# Mutating a Minibinder Against a Kutzneria Zinc-Ribbon Protein

The target was a zinc-ribbon 15 domain-containing protein from Kutzneria, possibly a single domain of it. Its site consisted mainly of strands and loops, with a hydrophobic face bordered by polar and charged side chains.

Target sequence: MFLLIWGFRRYVQQLLMTMLVCNNCHNPAAHGLRKFTTKFTLFFIPLFPVSSRYQLQCTYCGFVSELSKEQSQALVAQNDTAAQQQSVQPQLPQNLG

Starting binder, an 83-residue minibinder with three helices: SSDDDDDDDRIIAKITAIVAGYEDPIRDVKEKLLRAERGEGSGEEVLADVARVAKAIAKEAAEVIRENGDDDDAEAIAAFLAA

Co-folded model of the target and the binder:
């Protein structure tokens, strides 16, 4: 058995799913905000993260936007505020990279 | 963005170079781990050896992440080192 003693493993966590108007297809659609964390792994144990990335994907057209940590945090905050007020329509962050 | 992809590649390459310097200690730990799985030697001693090598690598990697990476990742490595 060939054992890979160390390496990097990518982990995906969905941070939220929310309705947004897509900047690519212009449809209101569910968008998944996902955090990708790459961790250094030794003897199959993920030990510490070395990279974190954030992506927003439109579930209607499949378009993927890369977000900064700040943009991801802003979207989470916007979603929490919209949920409390129920009248505010969420929008994609305008400063997507 | 494309900048994040380039930063990831640079970070991974730098950490890979660090780990290359630990090839012999890692091999020694692997041999001890395989023996412990067969009931030979001390599993507790092997776990201590794994932690020692892991923290040595993390200490060097922390500088790479501090200089090139995400602040949250740098904090997580620091927490790992403190544990």

All structures were computed, and every gain, loss or lack of change in binding was likewise a prediction rather than a measurement.

Binder helix 1 ran from target Arg53 across target Phe8 and Trp6 to target Phe43, while helices 2 and 3 met at target Phe48. Each step mutated the best design so far, called the template. Residues belong to the binder unless labelled as the target's.

1. Asp5Ser replaced an aspartate that formed a salt bridge with target Arg53 near the like charge of target Glu66, and Glu37Ala changed a residue with no lasting contact. Following these mutations, predicted binding was essentially unchanged, and the template stayed. Ser5 only grazed target Arg53; relief from repulsion may have offset the lost bridge.

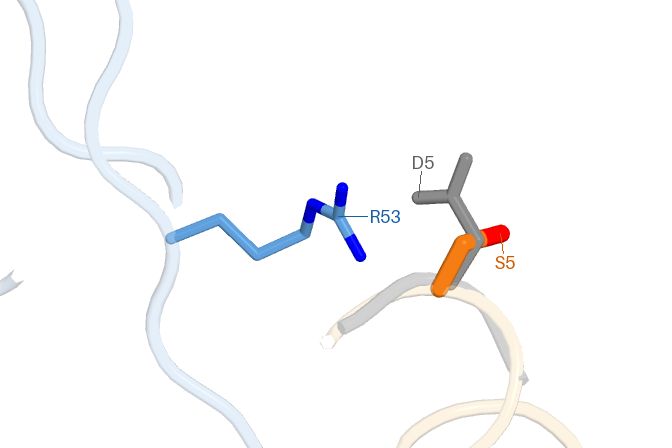
Asp5Ser is shown beside target Arg53, with the old side chain gray, the new one orange and the target blue. The close-ups each come from a single predicted structure, whose polar contacts are dashed; the discussion ignores those that don't recur across predictions.

2. Asp4Asn, Ala54Val, Ile57Val and Ala76Gly came together. Asp4 lay near target Glu66, Ala54 brushed target Leu42, Leu47 and Phe48, Ile57 touched target Phe40, and Ala76 touched target Pro49. The set weakened predicted binding and was dropped. Asn4 reached target Arg53 and Val54 gained hydrophobic contacts, but Gly76 scarcely met target Pro49 and Lys30 left target Phe43. Glycine may also have loosened helix 3.

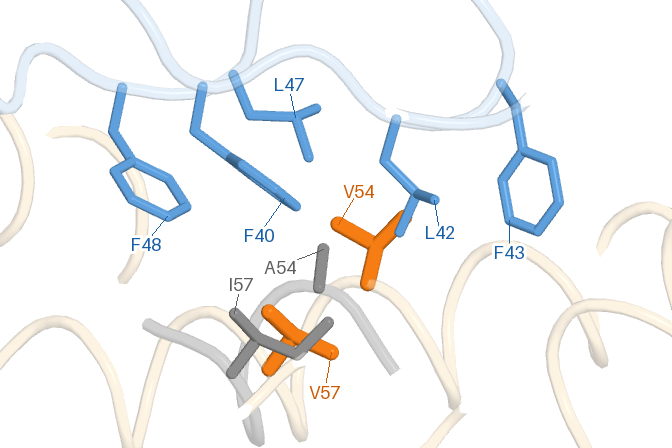
Ala54Val and Ile57Val are shown with target Phe40, Leu42, Phe43, Leu47 and Phe48.

3. Thr16Met and Ile26Val altered contacts with target Trp6, Ile5 and Leu42. Alongside them, Asp72Trp replaced a salt bridge to target Lys69, and Asp73Tyr replaced hydrogen bonds to target Ser51 and Ser52. In the prediction, this set fell far short of the template and was discarded. No reliable bound structure emerged, so contacts could not explain the loss.

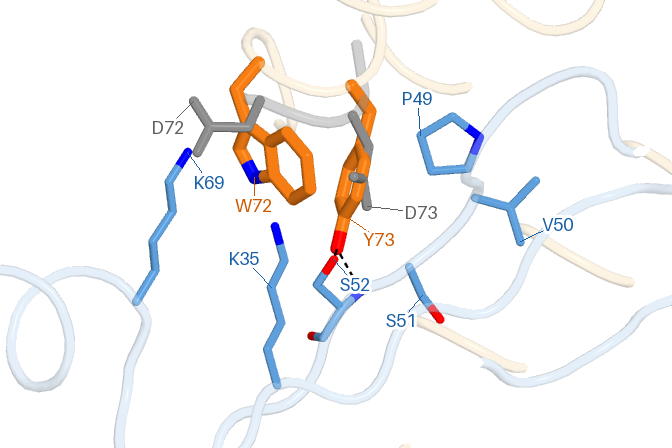
Asp73Tyr and Asp72Trp are shown with target Pro49, Ser51, Ser52 and Lys69.

4. Val19Asn changed a residue resting on target Trp6 and Phe40, and Ala76Leu one on target Pro49. This binder was predicted to bind more weakly than the template and was set aside. Both positions kept their partners, but placing a polar amide against aromatic rings may have carried a desolvation cost.

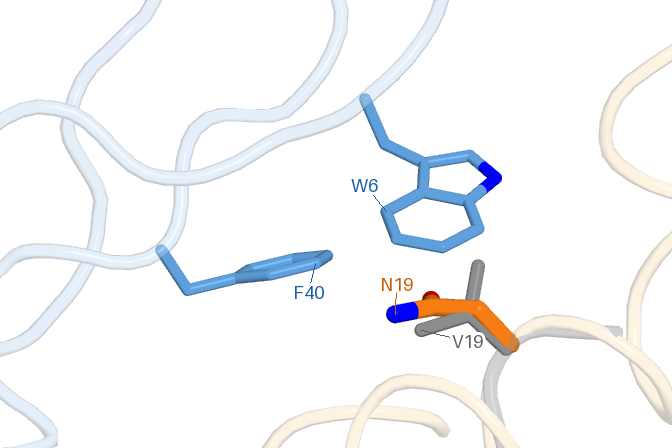
Val19Asn is shown with target Trp6 and Phe40.

5. Asp71Tyr replaced a residue that skimmed target Lys69, and Ile77Trp one that leaned on target Phe48. The pair counted as a loss for predicted binding and was not kept. Trp77 spread across target Leu47, Phe48 and Pro49, but Asp73 lost its hydrogen bonds to the target backbone and Ala76 left target Pro49. The bulky ring may have displaced helix 3.

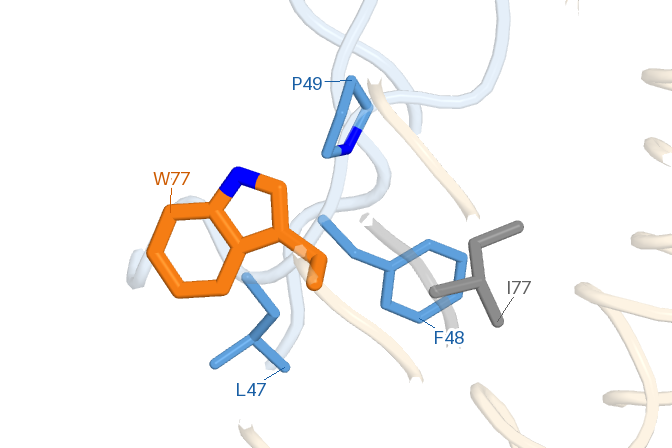
Ile77Trp is shown with target Leu47, Phe48 and Pro49.

6. Asp8Glu lengthened a side chain bonded to target Ser51 and Arg53, and Val50Tyr enlarged one touching target Phe43. Computed target engagement improved, and this design became the template. Glu8 kept the salt bridge to target Arg53 and hydrogen-bonded to target Thr38. Tyr50 covered target Leu42, Phe43, Ile45 and Leu47 and hydrogen-bonded to the backbone of target Leu42. Longer reach at either position could have contributed.

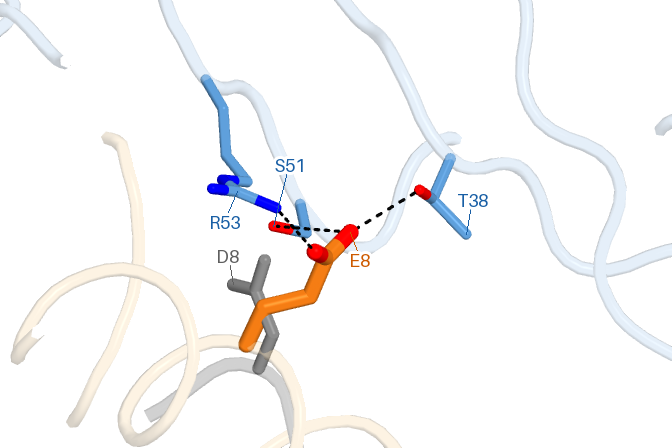
Asp8Glu is shown with target Thr38, Ser51 and Arg53.

7. Ser2Ile, Asp5Glu, Tyr50Ile and Ala76Ile were combined. Ser2 had no stable partner, Asp5 paired with target Arg53, Tyr50 covered the patch around target Leu42, and Ala76 met target Pro49. Afterwards the complex showed similar predicted binding, and the template stayed. Ile50 held only target Phe43, while Ile76 kept target Pro49 and Ala54 gained target Leu47. Tyrosine thus appeared dispensable in this combination.

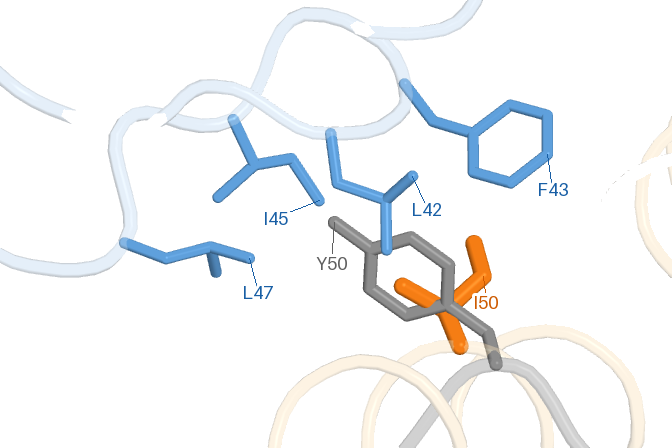
Tyr50Ile is shown with target Leu42, Phe43, Ile45 and Leu47.

8. Asp4Ser removed a charge near target Glu66, while Ile15Val, Val19Thr and Tyr50Phe altered residues on target Phe8, Trp6 and Leu42, respectively. The set left modelled binding much as it was and was not adopted. Val15 lost target Val50, and Ser4 hydrogen-bonded to target Glu66. Phe50 kept the ring's packing without the hydrogen bond, suggesting that the hydroxyl was not essential.

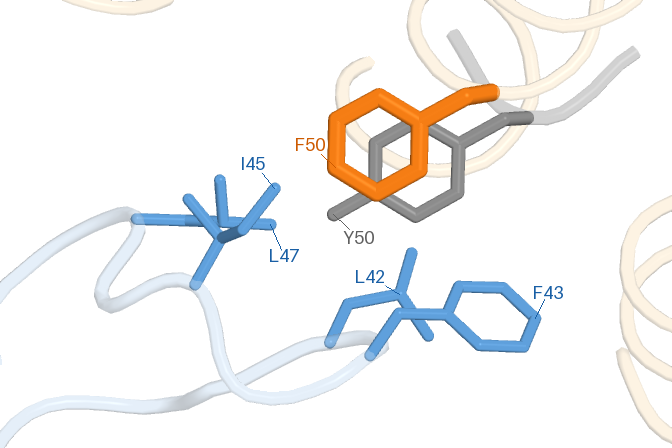
Tyr50Phe is shown with target Leu42, Phe43, Ile45 and Leu47.

9. Asp4Ser, near target Glu66, was paired with Arg35Lys, at a position without steady contact. The pair roughly matched the template in the prediction and was not retained. Ser4 exchanged repulsion for a hydrogen bond, perhaps worth little at the interface edge, where water competes.

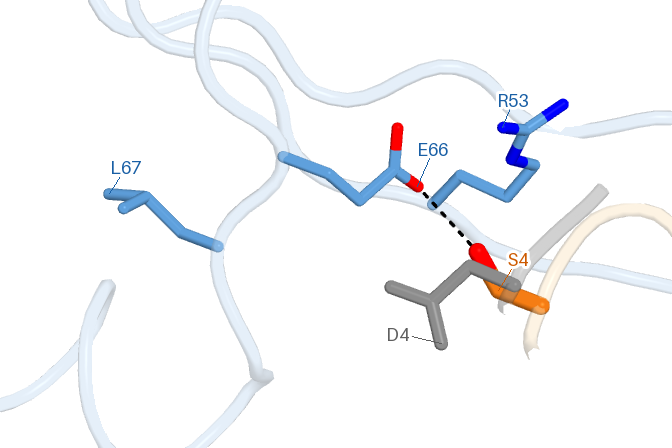
Asp4Ser is shown with target Arg53, Glu66 and Leu67.

10. Tyr50Trp, Ala58Val, Asp73Phe and Ala76Pro changed residues contacting target Leu42, Phe48, Ser52 and Pro49, respectively. This binder was expected to bind more weakly than the template and was dropped. Trp50 preserved the tyrosine's contacts, but Phe73 lost the hydrogen bonds to target Ser52, Glu8 lost its salt bridge and Phe80 left target Phe48. These losses, or proline's strain on helix 3, may have outweighed new packing elsewhere.

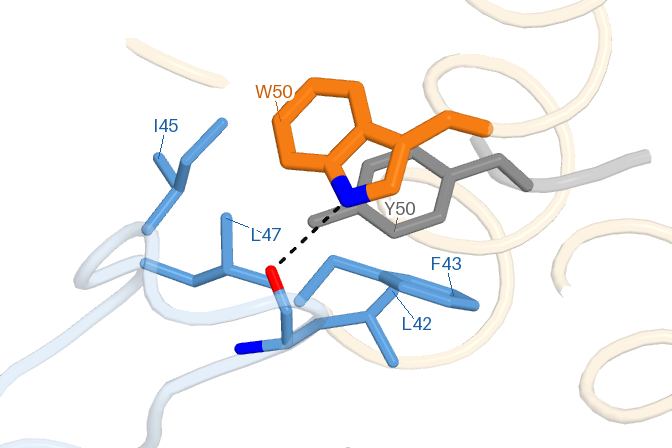
Tyr50Trp is shown with target Leu42, Phe43, Ile45 and Leu47.

11. Asp5Trp and Asp73Asn replaced aspartates bonded to target Arg53 and Ser52, respectively. The pair proved about neutral for predicted binding, and the template stayed. Trp5 lay against target Glu66, and Asp70 lost its bridge to target Lys69. Asn73 still hydrogen-bonded to target Ser52, suggesting that polarity mattered more than charge there.

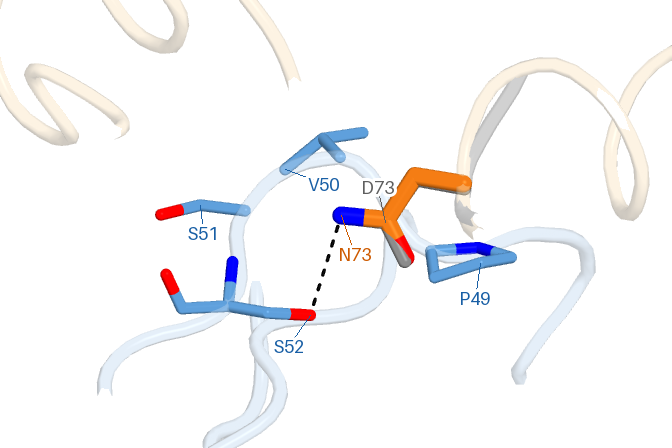
Asp73Asn is shown with target Pro49, Val50, Ser51 and Ser52.

12. Asp5Ser, Ala20Glu, Arg27Leu and Ile77Val came together. Asp5 paired with target Arg53 and Ile77 touched target Phe48, whereas Ala20 and Arg27 lacked steady partners. Modelled engagement improved, and this design became the template. Leu27 reached target Phe2, Glu20 brushed target Trp6, and Val77 stayed on target Phe48, now joined by Ile65. Added hydrophobic packing was a plausible cause, although no mutation was tested alone.

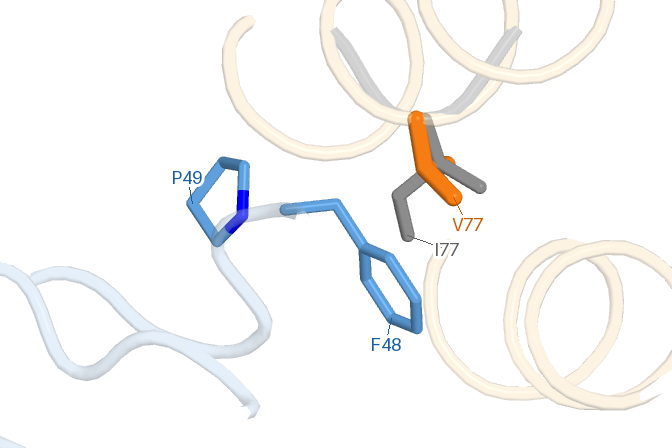
Ile77Val is shown with target Phe48 and Pro49.

13. Val19Thr changed the residue on target Trp6 and Phe40, and Glu63Pro one without lasting contact. Following these mutations, predicted binding was about the same, and the template stayed. Thr19 kept both aromatic partners, probably because threonine shares valine's branched shape.

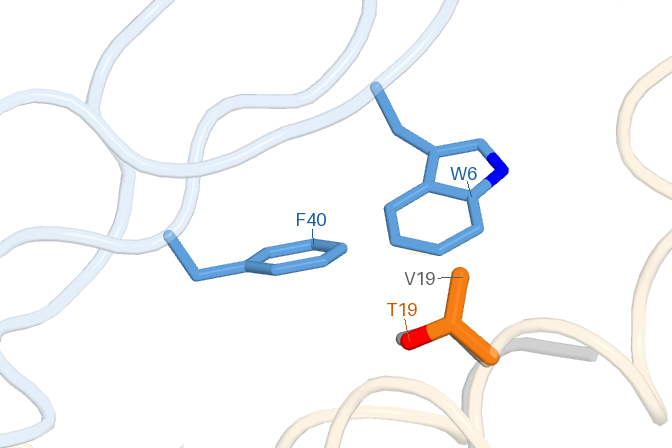
Val19Thr is shown with target Trp6 and Phe40.

14. Asp4Ser, beside target Glu66, was combined with Val19Thr, on target Trp6 and Phe40. The pair left computed binding about level and was not adopted. Ser4 formed its hydrogen bond, Ile15 gained target Phe40 and Glu20 settled against target Trp6, so extra contacts did not guarantee a predicted gain.

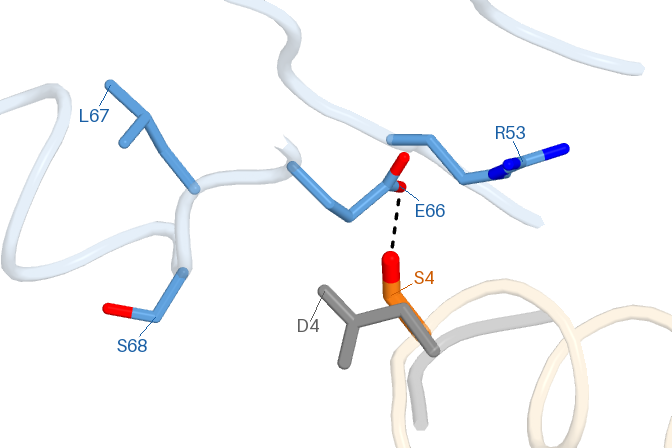
Asp4Ser is shown with target Arg53, Glu66, Leu67 and Ser68.

15. Asp4Ser, again beside target Glu66, accompanied Leu33Ile, at a contact with target Phe43. The prediction placed this pair level with the template, which stayed. Ser4 bonded as before and Ile33 retained target Phe43, consistent with a conservative exchange.

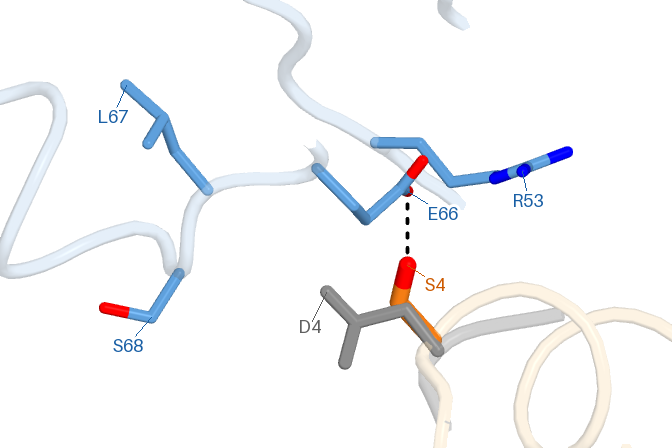
Asp4Ser is shown near target Arg53, Glu66, Leu67 and Ser68.

16. Val19Ser shrank the residue on target Trp6 and Phe40, and Ala58Met enlarged one on target Phe48. This binder was predicted to bind more weakly and was discarded. Both positions kept their partners, but Glu8 lost its hydrogen bond to target Ser51, Leu33 left target Phe43 and Phe80 left target Leu47. Methionine may have shifted the helices, or serine may have buried too little nonpolar surface.

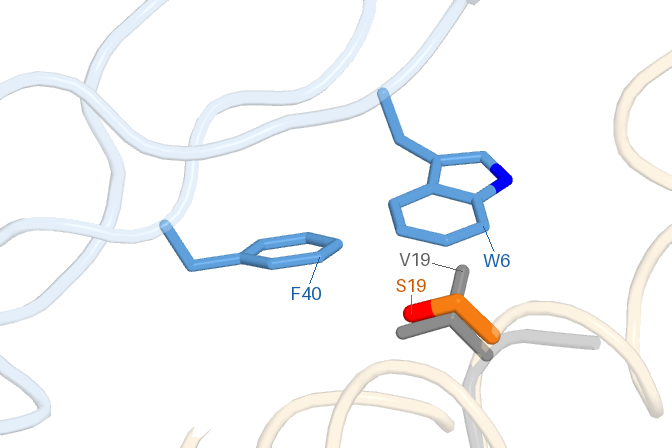
Val19Ser is shown with target Trp6 and Phe40.

17. Val19Thr, on target Trp6 and Phe40, was joined by Glu23Asp, which shortened a residue touching target Phe2. The pair was roughly neutral for predicted binding and was not kept. Thr19 held its partners, while Asp23 left target Phe2; new packing of Glu20 against target Trp6 may have compensated.

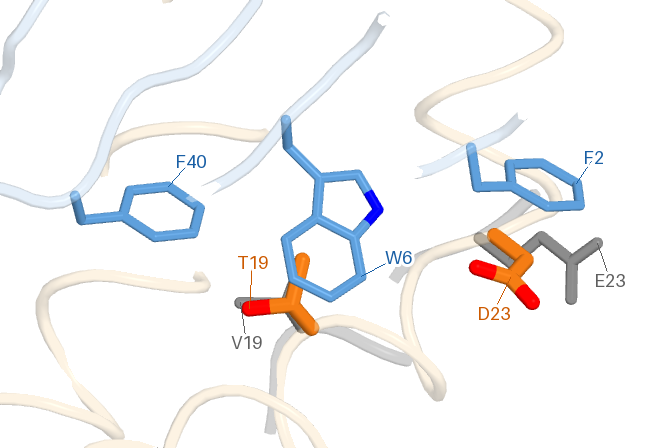
Val19Thr and Glu23Asp are shown with target Phe2, Trp6 and Phe40.

The best design was that of step 12, carrying Asp5Ser, Asp8Glu, Ala20Glu, Arg27Leu, Val50Tyr and Ile77Val. It was predicted to bind better than the start, with a confidently modelled interface.

Final sequence: SSDDSDDEDRIIAKITAIVEGYEDPILDVKEKLLRAERGEGSGEEVLADYARVAKAIAKEAAEVIRENGDDDDAEAVAAFLAA

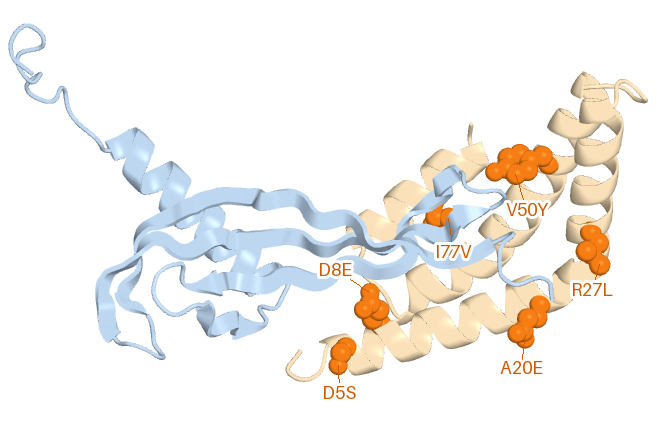
The final complex is shown with the target pale blue, the binder pale orange and the mutated side chains as orange spheres.

The predictions favored broad hydrophobic coverage of this target. Ile12, Ile15 and Val19 covered target Phe8, Trp6 and Phe40, while Ile26, Leu27 and Tyr50 served target Phe2, Leu42 and Phe43. Ala58, Ala61, Ile65, Val77 and Phe80 surrounded target Phe48. Position 50 also tolerated phenylalanine or isoleucine, and position 19 tolerated threonine. At the polar border, the favored design placed glutamate at position 8, facing target Arg10 and Arg53, and a small hydrogen-bonding residue at 73, facing target Ser52. Positions 4 and 5 were permissive.

The predictions argued against aromatics at 73, tryptophan at 77, enlargement at 58, asparagine or serine at 19, and glycine or proline at 76. Each of these appeared only alongside other mutations, so its individual cost remained an inference.